Editing a minibinder against a Sphingobium MarR-type protein

The starting design is a 75-residue helical minibinder that lays its first helix across the target, a MarR-type helix-turn-helix domain protein from Sphingobium. All structures and outcomes here come from computation, and none has been measured in an experiment.

Target sequence: MSFIEKKGGSAPPAGSGSKARPIGEQDALVSAELLLTLVRARRQYLDDFLDGDGPFWISIGLFIDGENGTETSMERVIEFADESIETSRYILRRLIDRHVVQQYRTGDGDVAYRLSAPFAVQFSRYLIQQTPHIRNAHARLT

Starting binder: MSEEEERELQRVLADVALRRLRASLRDIFNSGDPKSDIEFYLRSARAFIREFPDVPEFAELLEEIERVAEEVRAL

Predicted starting complex, target first:
Amino acid sequence: MSFIEKKGGSAPPAGSGSKARPIGEQDALVSAELLLTLVRARRQYLDDFLDGDGPFWISIGLFIDGENGTETSMERVIEFADESIETSRYILRRLIDRHVVQQYRTGDGDVAYRLSAPFAVQFSRYLIQQTPHIRNAHARLT
Amino acid sequence: MSEEEERELQRVLADVALRRLRASLRDIFNSGDPKSDIEFYLRSARAFIREFPDVPEFAELLEEIERVAEEVRAL
């Protein structure tokens, strides 16, 4: 991929209309600062990451599925973890042993997974507490 | 955070807790977990409910937790 030379851009005039302003170097900086803030704050949810980032990714997926009423299979957990099958199963086992994740059987008898109630609430608290940072970043990008 | 924003946060978290605990209790005997893990979960659920005083629905849920705990002890 060829390098795209950085070009000077002009921001749209403030308050002059609905036309989106050009993407610039400041937009990348604002986005990077937000990402760093969100990732660093995740200790409010879990206080260690000895198993890498997989526990966080699985928690996000299980939180979303739980809120949508979707029952989550092992295959879908592996997809969330974004790790090898073996690593994903290890991470999931540790989360179950730590009572972060519950295993259960669906009405059809299939095995499924969800966040435990305390950790679903803890994850919800983490997410809501990031809202001011997200709103601030949004304001800076628009 | 304003007092109103704190109250709204607490209400949201209580709703999440209530929905998730009801689902867990409904499925608890189908988990395949050993008795000791089920007992740990029930103790944790009791402790967790204490974070939400003044939520009337948790009084009913606590009674359900105690009924389930008695069934588990009989295993």

The binder's Leu9, Val12, Leu13, Val16 and Leu21 rest along a target helix running from Ala117 to Ile128. Its Arg19 and Arg20 form salt bridges with the target's Glu67, while Ser24, Asp27 and Asn30 meet the target's strands. From the binder's second helix, Asp37 and Phe40 touch the target's His99, and Phe48 covers Pro118 and Val121. Each design is compared with the reference, the best design so far, which is initially this one. All edits are to the binder.

1. Is Glu70→Ala an improvement over the reference? No, predicted binding is on par, and the edit is not kept. Position 70 lies in the binder's third helix, where neither glutamate nor alanine makes steady contact with the target, so the lost charge had no partner across the interface.

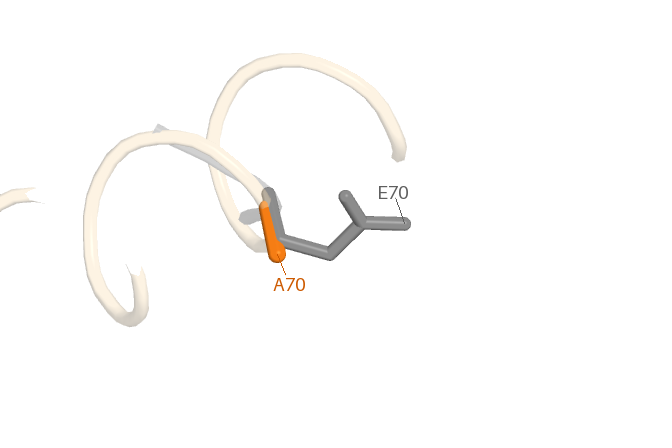
Glu70→Ala, with the old binder laid onto the new pose and no target residue near enough to draw; close-ups show old side chains in gray, new ones in orange and target residues in blue. Dashes in these pictures mark polar contacts in a single prediction; only those that persist from model to model count as bonds in the text.

2. Does Arg19→Ile damage binding? It does; predicted binding suffers badly. Arg19, in the first helix, forms a salt bridge with the target's Glu67. Isoleucine is short and uncharged and cannot replace that pairing, which probably explains why the variant finds no reliable placement on the target.

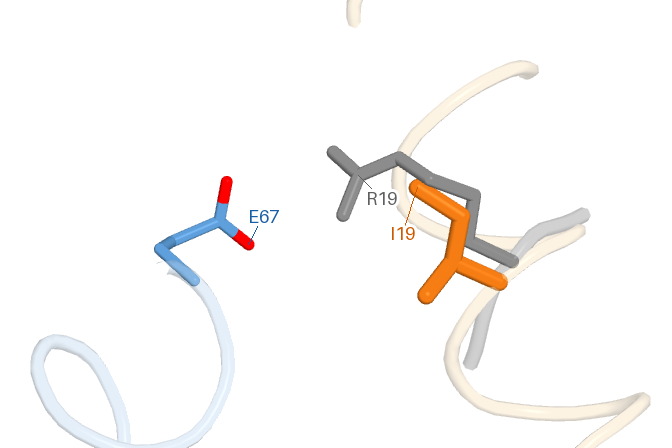
Arg19→Ile beside the target's Glu67, laid onto the earlier pose.

3. If the reference acquires Leu13→Phe + Phe52→Ile, which way does binding move? Downward, most likely. Leu13 nestles against the target's Val121, Ser124 and Arg125, while Phe52, in a loop, only grazes Val121. A rigid ring may fit poorly at position 13, but the variant's placement is uncertain and either edit could be responsible.

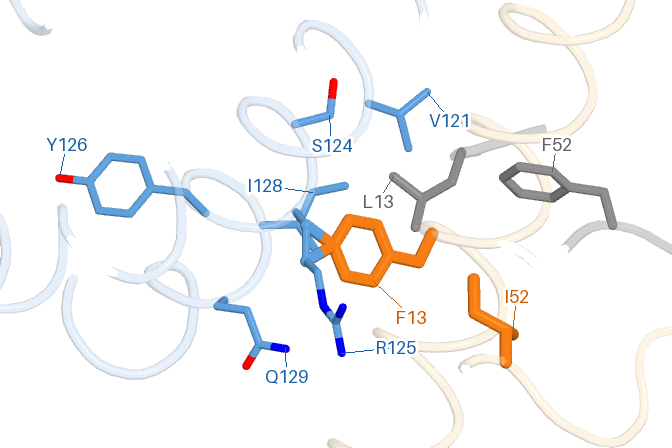
Leu13→Phe + Phe52→Ile near the target's Val121, Ser124, Arg125 and Ile128.

4. Does Phe52→Tyr gain or lose affinity? It loses predicted affinity, and the model cannot place the binder with confidence. The edit adds just a hydroxyl to a ring that hardly reaches the target's Val121. So faint a contact does not explain the loss; the hydroxyl might instead disturb the binder's own packing.

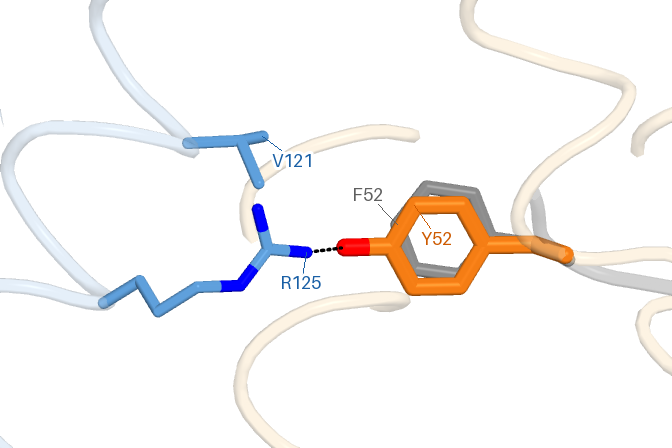
Phe52→Tyr near the target's Val121 and Arg125.

5. Does Leu13→Tyr improve on the reference? No, it is predicted to be a large step backward, with no dependable binding pose. Leucine fits against the target's Val121, Ser124 and Arg125, where arginine's long stem can also offer nonpolar surface. Tyrosine's longer, flat, polar-tipped side chain plausibly crowds this spot.

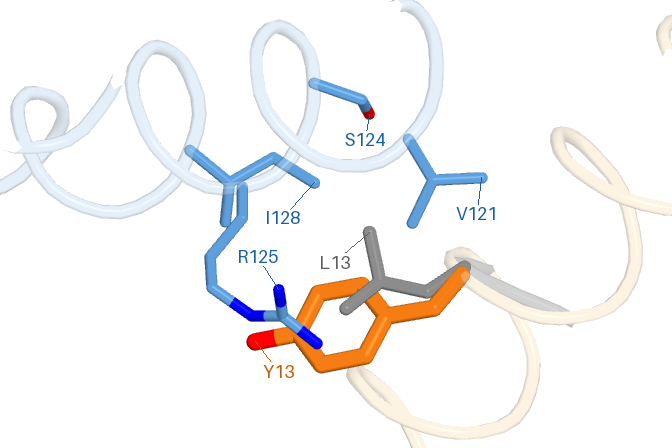
Leu13→Tyr laid onto the earlier pose, by the target's Val121, Ser124, Arg125 and Ile128.

6. Does Val16→Leu + Ser31→Thr harm binding? It doesn't; computed binding is stable, and the reference stays. Leu16 keeps valine's contacts with the target's Ala120 and Val121 and also reaches Phe63. In the binder's loop, Ser31 only brushed the target's Gln103 and Tyr104, whereas Thr31 rests against Gln102 and Gln103. These modest enlargements are tolerated together, though the extra contact brings no clear gain.

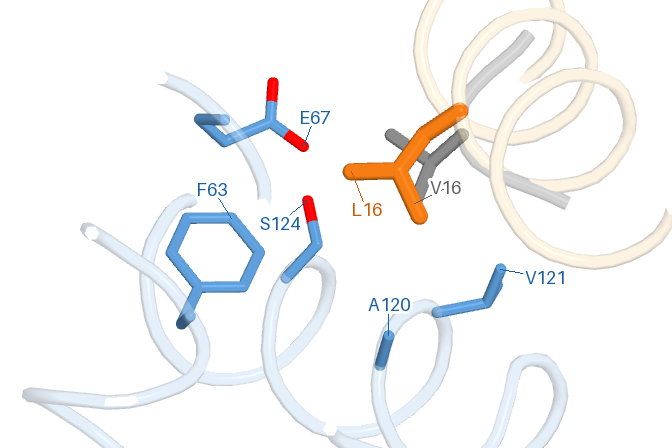
Val16→Leu among the target's Phe63, Glu67, Ala120, Val121 and Ser124.

7. Where would Leu13→Ala send binding? Downward, the prediction says, and the pose becomes uncertain. Alanine's methyl group is probably too short to cover the target's Val121, Ser124 and Arg125. Since tyrosine also loses here, the site appears to prefer a nonpolar side chain of about leucine's size.

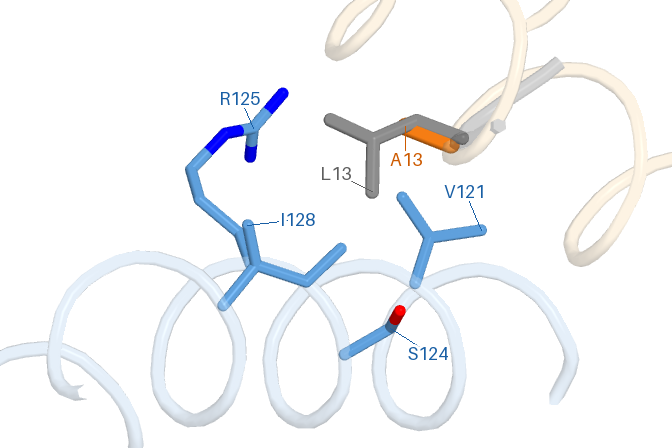
Leu13→Ala laid onto the earlier pose, facing the target's Val121, Ser124, Arg125 and Ile128.

8. Is affinity gained or lost with Ala17→Pro + Ala23→Leu? Much predicted affinity is lost, along with any trustworthy pose. Ala17 lightly touches the target's Ala117 and Val121, and the backbone of Ala23 hydrogen-bonds to Arg114. Proline lacks the amide hydrogen a helix needs and could kink the main binding helix, although added bulk at position 23 may contribute too.

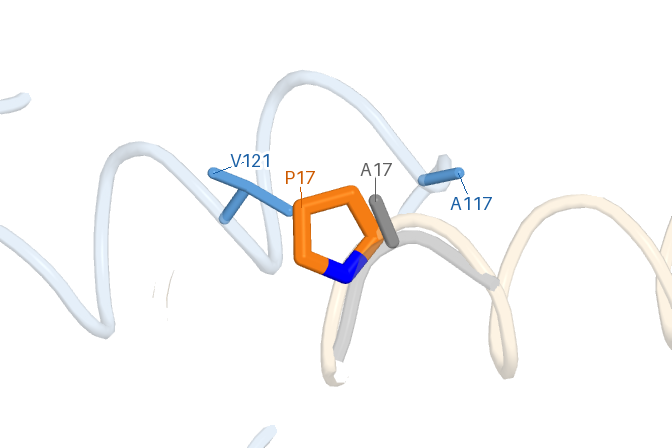
Ala17→Pro laid onto the earlier pose, near the target's Ala117 and Val121.

9. Is Arg19→Ala + Phe48→Lys + Phe52→Trp an improvement? No, it is a major predicted setback, and the binder has no settled position. Alanine gives up the salt bridge to the target's Glu67, lysine puts a charge where Phe48 covered nonpolar Pro118 and Val121, and tryptophan enlarges a ring at the interface's edge. Any of these could hurt, and their effects cannot be separated.

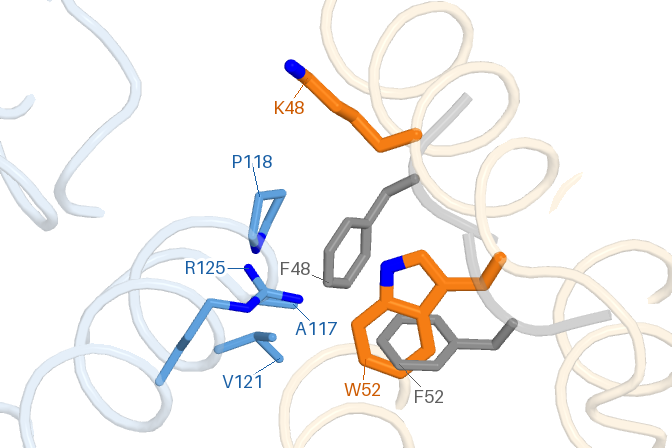
Phe48→Lys + Phe52→Trp laid onto the earlier pose, by the target's Ala117, Pro118, Val121 and Arg125.

10. Does Phe48→Leu damage binding? It doesn't; predicted binding improves greatly, and this design becomes the reference. From the second helix, leucine keeps the ring's contacts with the target's Pro118 and Val121 and adds Ala117. A smaller, branched side chain seems to settle more closely against this nonpolar patch than a flat ring does.

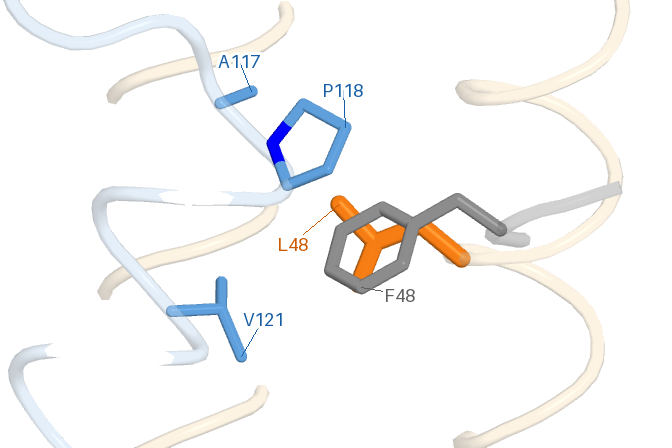
Phe48→Leu against the target's Ala117, Pro118 and Val121.

11. Which way does binding go with Glu5→Leu + Leu13→Gln + Val16→Ala? Sharply downward, most likely. Position 5 has no steady contact before or after. Gln13 merely skims the target helix that leucine pressed against, and Ala16 loses hold of Ala120 and Val121. The binder's Ser44 gains contact with Pro118, but its Arg20 loses a hydrogen bond to the backbone of the target's Phe63. Weaker nonpolar packing at 13 and 16 is the likeliest cause.

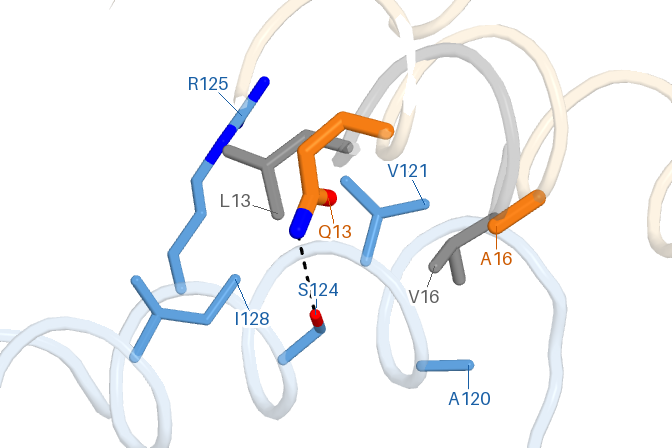
Leu13→Gln + Val16→Ala opposite the target's Ala120, Val121, Ser124, Arg125 and Ile128.

12. Does Leu21→Gln + Asp37→Tyr + Phe52→Leu gain or lose affinity? It loses a great deal in the prediction, and no convincing pose emerges. Glutamine makes the contact with the target's Ala117 polar, tyrosine adds bulk where Asp37 met His99, and leucine replaces the loop ring near Val121. No single edit can be blamed.

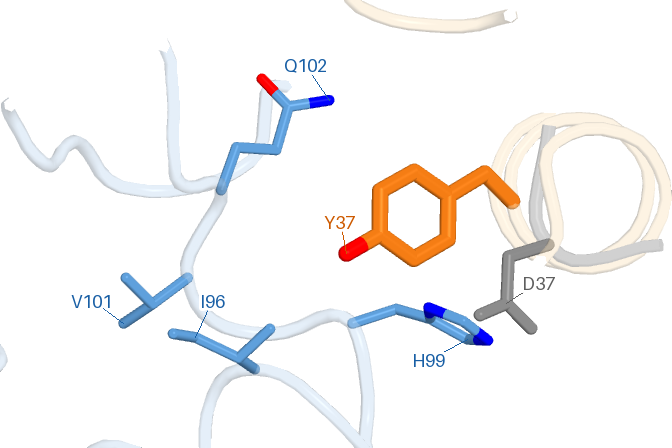
Asp37→Tyr near the target's Ile96, His99, Val101 and Gln102.

13. Does Leu48→Ala + Glu70→Ala beat the reference? No, it is expected to bind far less well. Ala48 loses leucine's contacts with the target's Ala117, Pro118 and Val121, and position 70 remains out of contact. Because Glu70→Ala alone made little difference in the starting design, the lost packing at 48 is the probable cause.

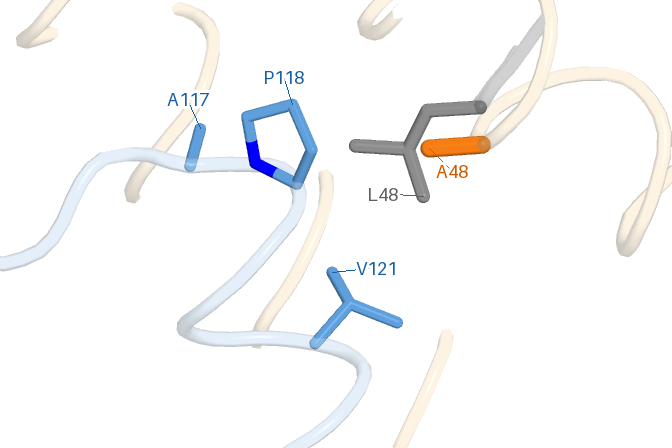
Leu48→Ala opposite the target's Ala117, Pro118 and Val121.

14. Does Asp15→Arg + Arg20→Tyr + Ser36→Ala hurt binding? It doesn't; predicted binding improves, and all three edits enter the reference. Arg20 had a salt bridge to the target's Glu67, a hydrogen bond to the Phe63 backbone, and packing against Gly66, Ala117 and Ala120. Tyr20 hydrogen-bonds to Glu67 and lies against Leu115, Ala117 and Ala120, so its hydroxyl and ring suit a site that is part polar, part nonpolar. Position 15 stays out of contact, and Ala36 just grazes His99. The wider interface shifts too: the binder's Asn30, Phe40 and Tyr41 gain contacts with Arg105, Pro118 and Gln102 respectively, while its Val12 leaves Ile128 and Leu48 leaves Ala117 and Pro118. The credit belongs to the edits as a group.

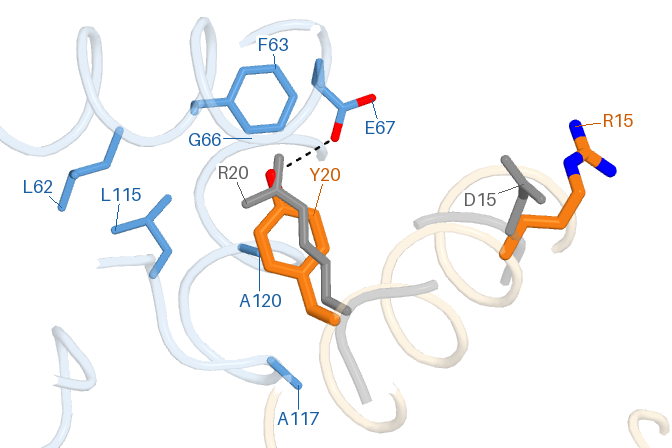
Arg20→Tyr + Asp15→Arg, with the target's Phe63, Gly66, Glu67, Leu115, Ala117 and Ala120.

15. If the reference takes on Val16→Tyr, where does binding go? Steeply downward, by the prediction. Tyrosine abandons the target's Ala120 and Val121 for Phe63, Glu67 and Ser124, and the binder's Tyr20 loses its hydrogen bond to Glu67. The ring appears too large for a site that earlier accepted leucine, and it seems to disturb its neighbor.

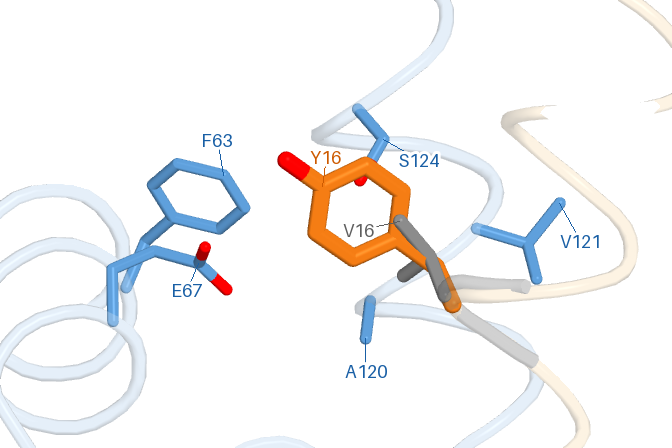
Val16→Tyr among the target's Phe63, Glu67, Ala120, Val121 and Ser124.

16. Does Arg43→Ala + Leu48→Ala gain or lose affinity? It gains predicted affinity and becomes the reference. Neither second-helix position steadily touches the target before or after, and the binder's Tyr41 loses its hydrogen bond to Gln102, so contacts do not explain the gain. They do suggest why Ala48 is acceptable now, unlike in design 13: leucine had already left the interface in design 14.

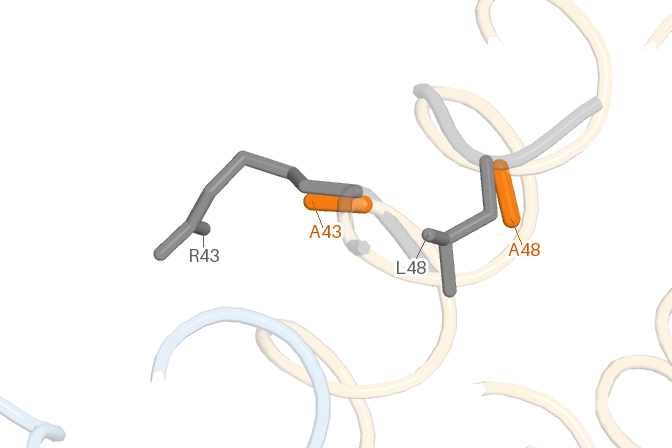
Arg43→Ala + Leu48→Ala, with no target residue near enough to draw.

17. Is Phe40→Met an improvement? No, it is a predicted step backward. From the second helix, Phe40 spans the target's His99, Ser116 and Pro118, whereas methionine holds only His99. A narrow, flexible chain apparently cannot cover this surface as a broad ring does.

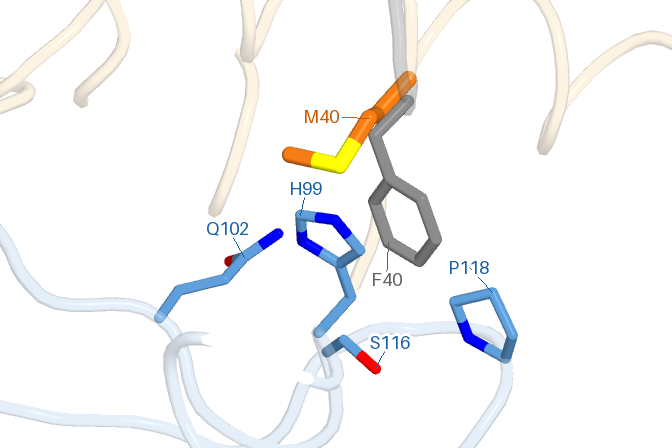
Phe40→Met near the target's His99, Gln102, Ser116 and Pro118.

18. Does Phe40→Tyr damage binding? It does; computed binding suffers. The ring keeps the target's His99 and Pro118 but loses Ser116, and a new contact between the binder's Ala23 and the target's Arg114 does not make up the difference. The hydroxyl may nudge the ring out of place, so being aromatic seems insufficient here.

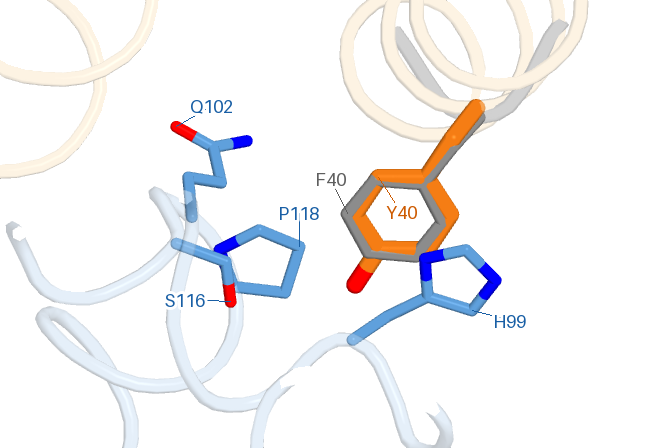
Phe40→Tyr near the target's His99, Gln102, Ser116 and Pro118.

19. Which direction does binding take with Tyr20→Leu + Asn30→Tyr? Far downward, most likely. Leu20 keeps only the target's Ala117, giving up Leu115, Ala120 and the hydrogen bond to Glu67. In the loop, Tyr30 loses asparagine's packing and backbone hydrogen bond with the target's Arg105, and only brushes it and Tyr104. The binder's Val16 also slips off Val121. Both edits remove contacts, so both may contribute.

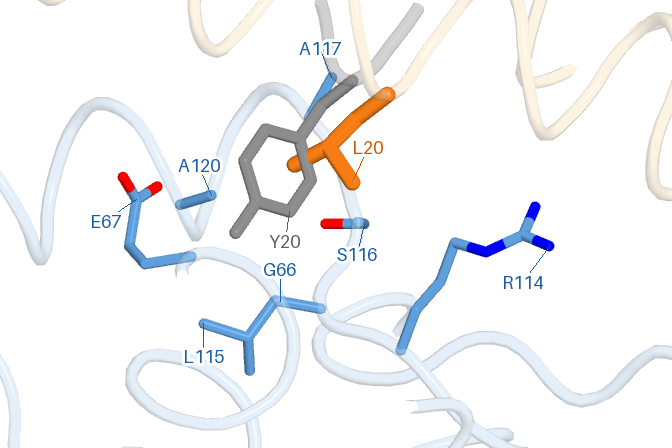
Tyr20→Leu near the target's Glu67, Leu115, Ala117 and Ala120.

The best design overall is design 16, which has a confidently modelled interface and is predicted to bind far better than the start. It carries Asp15→Arg + Arg20→Tyr + Ser36→Ala + Arg43→Ala + Phe48→Ala, the last by way of leucine.

Final binder: MSEEEERELQRVLARVALRYLRASLRDIFNSGDPKADIEFYLASARAAIREFPDVPEFAELLEEIERVAEEVRAL

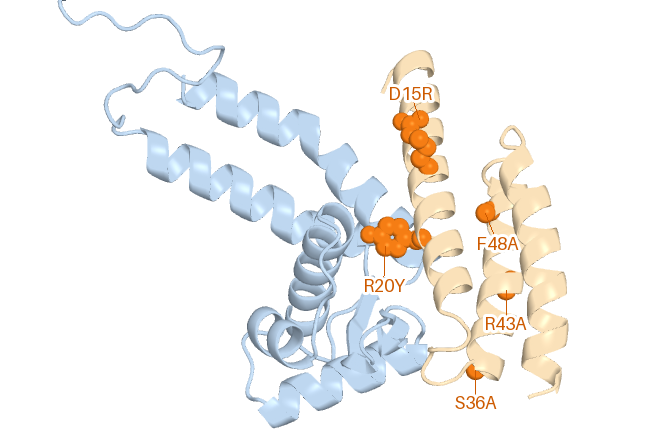
The final complex, with the target in pale blue, the binder in pale orange and side chains that differ from the start as orange spheres.

Against this target, the predictions favor an unbroken first helix that presents aliphatic side chains to the target's Ala117 to Ile128 helix: leucine at binder positions 9, 13 and 21, and valine or perhaps leucine at 16. They favor meeting the target's Glu67 with arginine at 19 and with tyrosine at 20, whose ring also covers nonpolar surface. Phenylalanine at 40 best spans the target's His99, Ser116 and Pro118. The favored design also pairs its Asp27 and Glu51 with the target's Arg114 and Arg125, and binds the strands through Ser24 and the backbones of Asn30 and Gly32.

The predictions disfavor alanine or tyrosine at 13, tyrosine at 16 or 52, loss of the charge at 19, and methionine or tyrosine at 40. Proline in the binding helix and glutamine at its nonpolar contacts are suspect, though seen only in combinations. Position 48 depends on the pose: leucine is favored while it reaches the target's Ala117, Pro118 and Val121, and alanine serves once that contact is gone.